# Mutating a minibinder against a cadherin domain of protocadherin-15

Target, a cadherin domain of human protocadherin-15: SKRIYKGMVAPDAVKGTPITTVYAEDADPPGLPASRVRYRVDDVQFPYPASIFEVEEDSGRVITRVNLNEEPTTIFKLVVVAFDDGEPVMSSSATVKILVLHPGEIPRF

Starting binder: RRPVLHQMFDLDVSEARLREIMRVLGRRPPGDYRVTVVRDGDRYRVRVIVKNPKDEELQDFLAAVHLGQ

Every structure and binding outcome described here was predicted by computation, not measured.

## Round 1: F9A

F9A was predicted to destabilize the complex, so the starting design was retained. F9, in the binder's first strand, had only grazed target K6 and T20, and alanine made no lasting contact. Binder R1 reached target D28, while binder L5 lost touch with target A24 and S92. The phenylalanine may have mattered indirectly, by helping to position its strand.

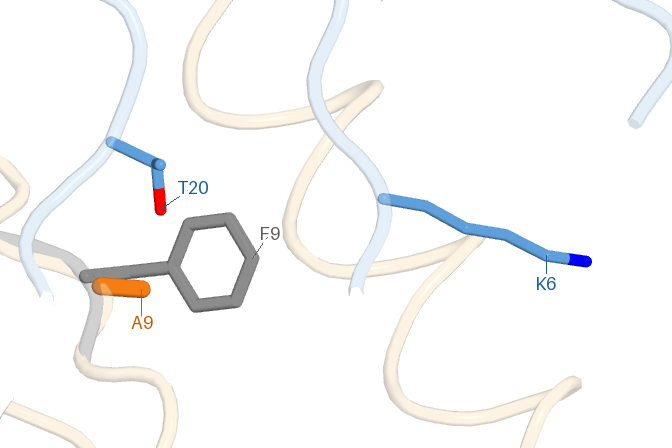
F9A near target K6 and T20, with the old side chain in gray, the new one in orange and target residues in blue. In every panel, a dashed line is a polar contact in that particular model; the description keeps to bonds found in a majority of the models.

## Round 2: P3S+M8T

With P3S+M8T, the modelled interaction got much weaker, and the pair was discarded. Both first-strand positions kept their backbone hydrogen bonds. However, serine lost the proline's contacts with target A82, M90 and S91, and threonine lost the methionine's contact with target Y23. Backbone pairing apparently needed support from nonpolar side chains, although the two mutations' effects could not be separated.

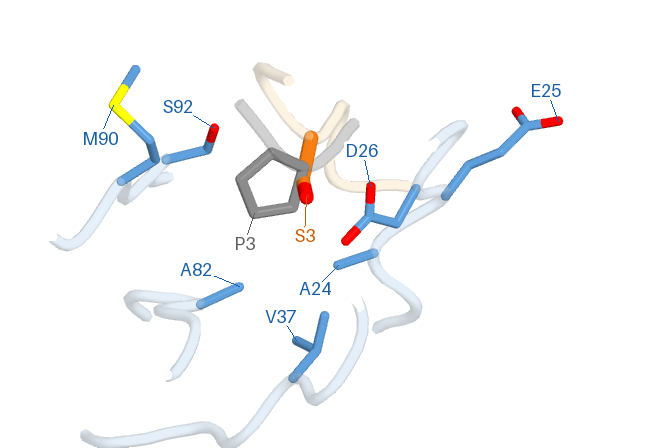
P3S with surrounding target residues, including A82, M90 and S92.

## Round 3: Q7F

Q7F was predicted to be deleterious and was not kept. The glutamine, in the first strand, had hydrogen-bonded to target T20 and the backbone of target K6. Phenylalanine stayed against target Y5 and also touched T20, V22 and V96, but its ring could not form those bonds. Binder H66 also lost its hydrogen bond to the backbone of target I19. The added nonpolar contact seemingly did not repay the polar losses.

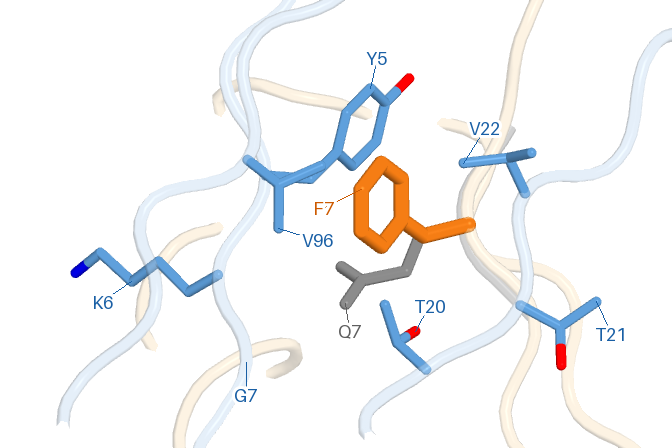
Q7F among target residues including Y5, K6, T20, V22 and V96.

## Round 4: P3I

P3I was predicted to stabilize the complex and gave the best design so far. Proline had rested on target A82, M90 and S91. Isoleucine covered a wider patch, comprising target A24, A82, F83, D84, M90 and S92, and kept the backbone hydrogen bond to S92. Its branched, nonpolar side chain suits a strand and probably filled this site better.

The neighboring loop changed partners too. Binder R2 left target M90 and S91 to pair with the backbone of A27, and binder R1 gained a salt bridge to target D84 and a hydrogen bond to the backbone of P88.

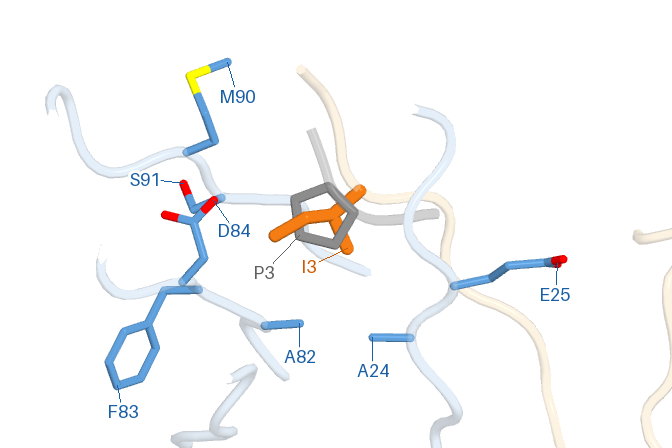
P3I beside target residues including A24, A82, F83, D84 and M90.

## Round 5: R1N+L5F

Adding R1N+L5F made the modelled interaction weaker than with P3I alone, so neither was kept. Asparagine, in the binder's opening loop, gave up the arginine's bonds to target D84 and P88. In the first strand, phenylalanine retained the leucine's side-chain contacts but lost its backbone hydrogen bonds to target R3 and Y5. The binder shifted, and its Q7 and M8 lost hydrogen bonds to target T20. The ring may have been too bulky, but R1N could also have contributed.

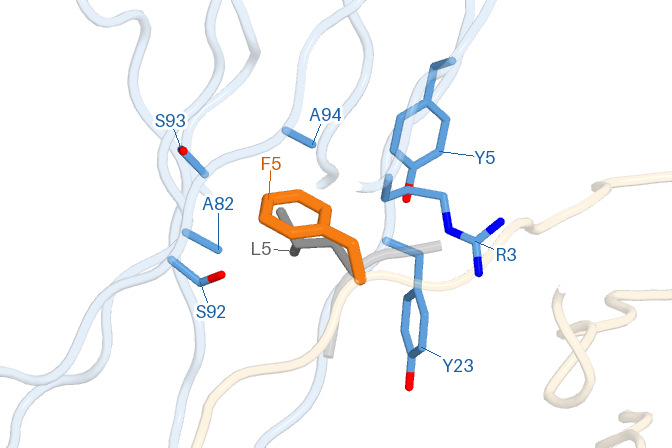
L5F with target residues including R3, Y5, A82, S92 and A94.

## Round 6: L67Y

L67Y was predicted to be beneficial and joined P3I in the best design so far. In the binder's second helix, leucine had lain against target M8, V9, A10, L101 and P103. Tyrosine kept all but P103, while binder A63 gained contact with target K6, and binder A64 with target P107. The broad ring may have seated the helix better on this largely nonpolar surface.

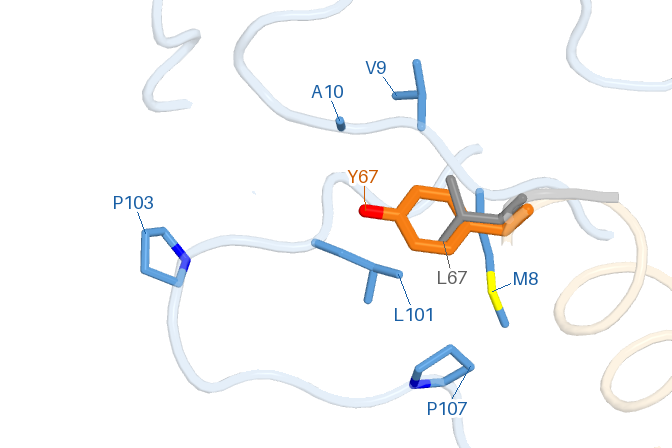
L67Y with target M8, V9, A10, L101, P103 and P107.

## Round 7: M8R

The binder mutation M8R was predicted to destabilize the complex and was dropped. Arginine still paired with and touched target T21, but lost the backbone hydrogen bond to T20 and the contact with Y23. Methionine's flexible, sulfur-containing side chain sits well against aromatic rings, and a charged replacement probably suited target Y23 less.

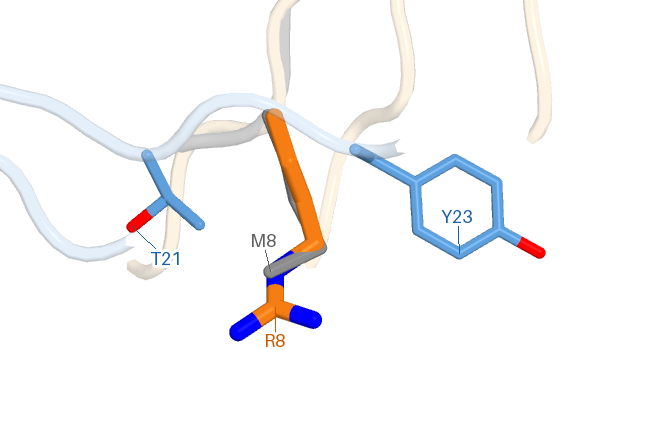
M8R next to target T21 and Y23.

## Round 8: R1G

R1G was predicted to be neutral, leaving the best design so far unchanged. By this stage binder R1 only brushed target M90, without its earlier salt bridge. Glycine made a backbone hydrogen bond to target D28, and binder Y67 reached target P107. The arginine side chain therefore appeared dispensable.

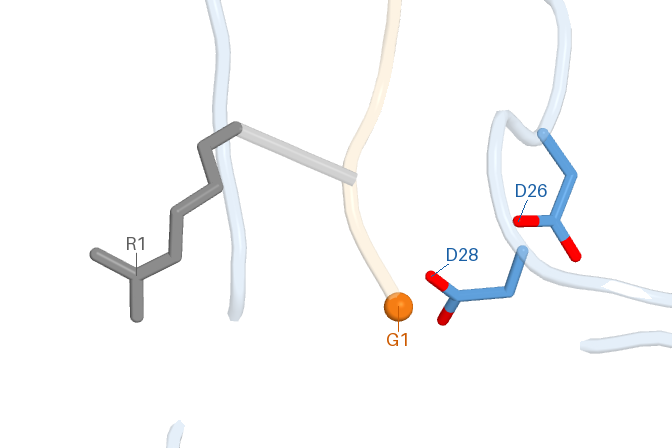
R1G near target D26 and D28, with the old binder overlaid on the new pose.

## Round 9: P53W

P53W was predicted to be strongly deleterious and was rejected. The proline, in a binder loop, had leaned on target R3, which tryptophan scarcely reached. Binder E56 lost its salt bridge to target K6, binder Q59 its hydrogen bond to target I4, and binder H6 its close fit against target E25. Binder D55 and L58 picked up contacts with target K6, suggesting that the large ring had rearranged this part of the interface unfavorably.

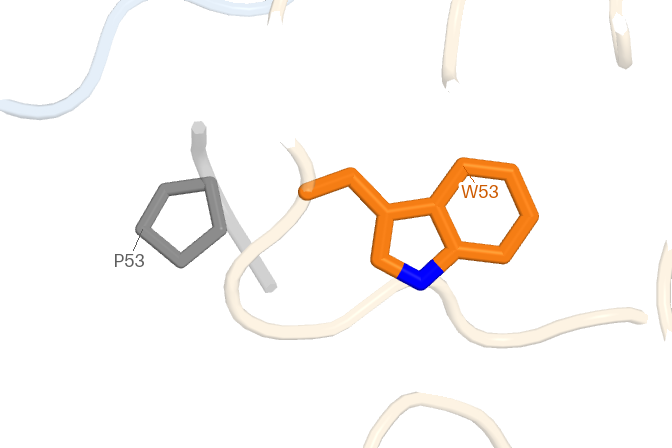
P53W, with the old binder overlaid on the new pose and no target residue near enough to draw.

## Round 10: H6Y+P53D

The modelled interaction got stronger with H6Y+P53D, and both were carried forward alongside P3I and L67Y. In the first strand, tyrosine preserved the histidine's backbone bonds and its contacts with target Y23 and E25, though not its hydrogen bond to E25. Aspartate replaced the proline's simple contact with target R3 with a salt bridge. That charge pairing was a plausible source of the gain, but neither mutation was tested alone.

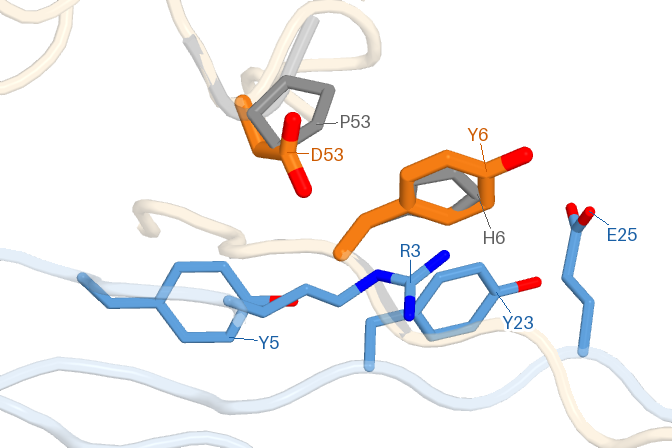
H6Y+P53D with target R3, Y5, Y23 and E25.

## Round 11: L5M

L5M left the modelled interaction essentially unchanged and was not adopted. Like leucine, methionine touched target V22, S92 and S93. It exchanged target A24 for A82 and A94 and added a backbone hydrogen bond to target R3. A flexible nonpolar residue of similar size seemed to serve equally well.

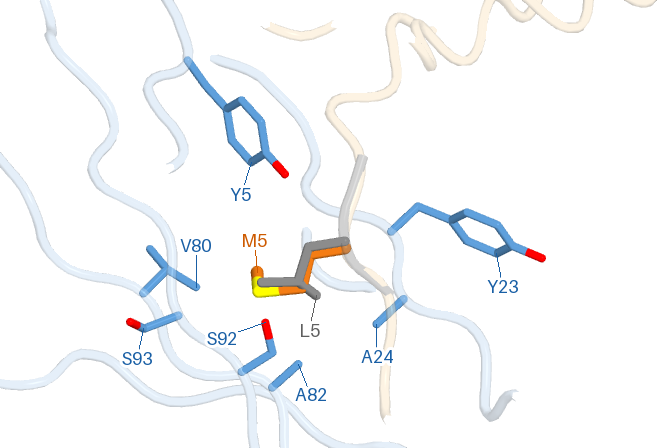
L5M amid target residues including A24, A82, S92 and S93.

## Round 12: L5E+Y67L

L5E+Y67L was predicted to destabilize the complex severely, and both were set aside. Glutamate hydrogen-bonded to target S92, but lost A24 and S93 and placed a charge beside the nonpolar V22 and A82. Partly burying an unpaired charge is usually costly. Y67L undid the mutation from round 6, trading target L101 and P107 for P103, so both changes may have contributed.

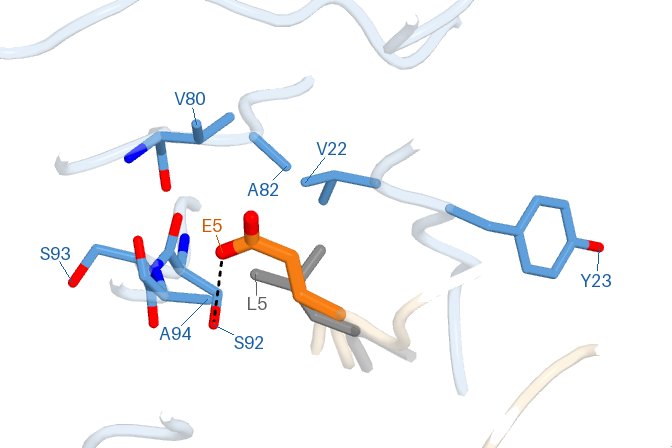
L5E with target residues including V22, V80, A82 and S92.

## Round 13: M8H

M8H in the binder made the modelled interaction much weaker, so methionine stayed. Histidine kept the backbone bonds to target T20 and T21 but, like threonine and arginine, lost contact with target Y23. Binder I3 also parted from target S91, and binder L5 exchanged target V22 for A82. This single mutation again pointed to the Y23 contact, although the contacts did not explain why the penalty was so large.

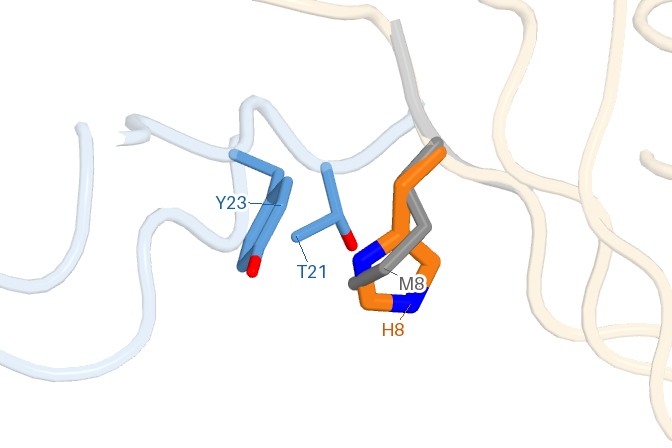
M8H alongside target T21 and Y23.

## Round 14: Y6R

Y6R was predicted to be neutral, and tyrosine was retained. Arginine kept the backbone bonds to target Y5 and Y23 and still lay against Y23. It formed a salt bridge with target E25 but also came close to the positively charged target R3. The attraction and repulsion may have roughly cancelled.

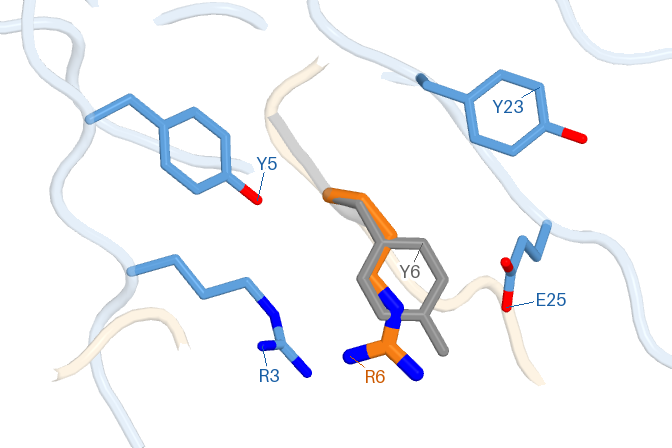
Y6R with target R3, Y5, Y23 and E25.

## Round 15: Y6M

With Y6M, the predicted stability of the complex hardly changed, and the best design so far stood. Methionine reproduced the tyrosine's backbone bonds and its contacts with target Y23 and E25. Together with Y6R, this suggested that a long side chain could serve here without being aromatic.

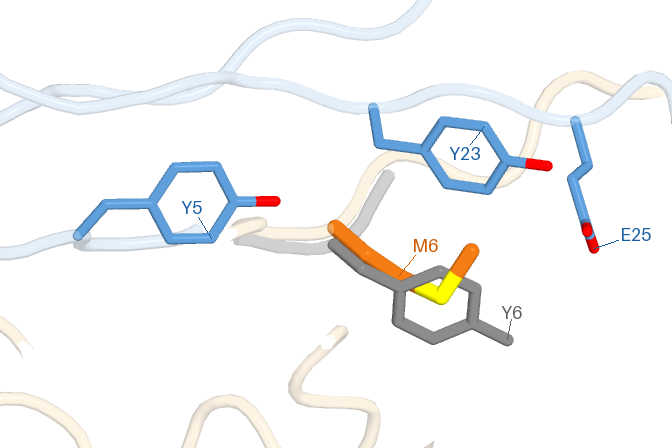
Y6M beside target Y5, Y23 and E25.

## Round 16: L5V

L5V was predicted to be deleterious, so leucine remained. Valine kept target V22 and S92 and gained A94, but lost A24 and S93. Along the strand, binder I3 lost target A82 and S91, and binder Y6 lost its backbone bond to target Y5. New contacts elsewhere, including a salt bridge from binder K51 to target E25, did not compensate. Valine was probably too short to fill the site without disturbing its neighbors.

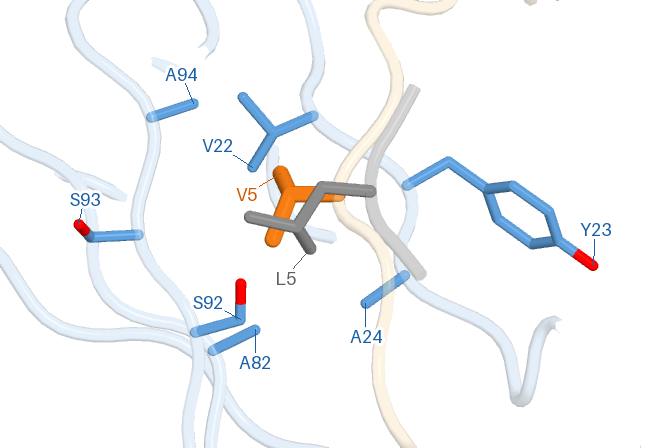
L5V among target residues including V22, A24, S92, S93 and A94.

## Round 17: R1K+M8N

R1K+M8N was predicted to destabilize the complex greatly and was not carried forward. Lysine formed a salt bridge with target D84, where arginine had made only glancing contacts with D28 and M90. Asparagine kept the methionine's backbone bonds but lost target Y23. The earlier single mutations made M8N the likelier cause, though this round did not isolate it.

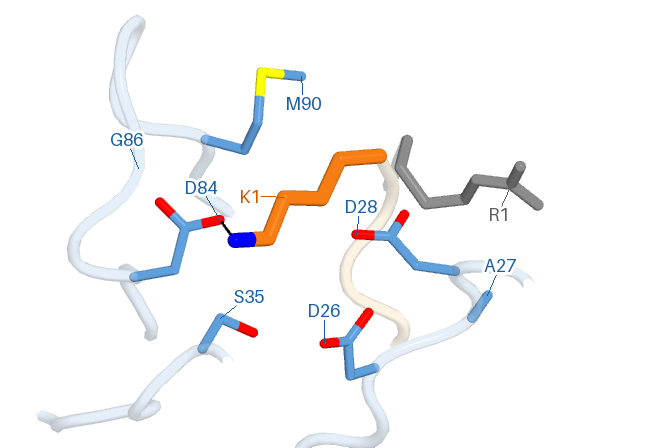
R1K near target residues including D26, D28, D84 and M90.

## The final design

The best design overall was P3I+H6Y+P53D+L67Y, reached in round 10. Its modelled interaction was much stronger than that of the starting design, and its interface was predicted with confidence.

Final binder: RRIVLYQMFDLDVSEARLREIMRVLGRRPPGDYRVTVVRDGDRYRVRVIVKNDKDEELQDFLAAVHYGQ

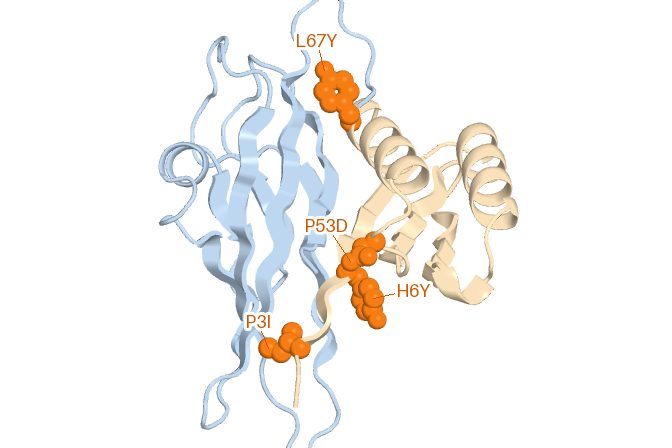
The whole final complex, with the target in pale blue, the binder in pale orange and the side chains changed from the start as orange spheres.

## What the predictions favored

The predictions favored a binder strand paired through its backbone with target T21, Y23 and E25 and supported by well-fitted side chains. Binder position 3 did best with isoleucine against target A82, F83 and M90. Position 5 suited leucine or methionine, position 7 a hydrogen-bonding glutamine, and position 8 a methionine reaching target Y23. Position 6 accepted tyrosine, arginine or methionine, and position 1 tolerated losing its side chain.

Beyond the strand, the models favored tyrosine at binder position 67, against target M8, V9, A10 and L101. The preferred design also set acidic residues opposite the target's basic ones, with binder D53 facing target R3, and binder E56 and D60 facing target K6.

Single mutations in the binder argued against alanine at position 9, valine at 5, phenylalanine at 7, arginine or histidine at 8, and tryptophan at 53. Paired mutations cast less certain doubt on serine at 3, phenylalanine or glutamate at 5, and small polar residues at 8. A new salt bridge or extra nonpolar contact often failed to strengthen predicted binding when existing contacts were lost along with it.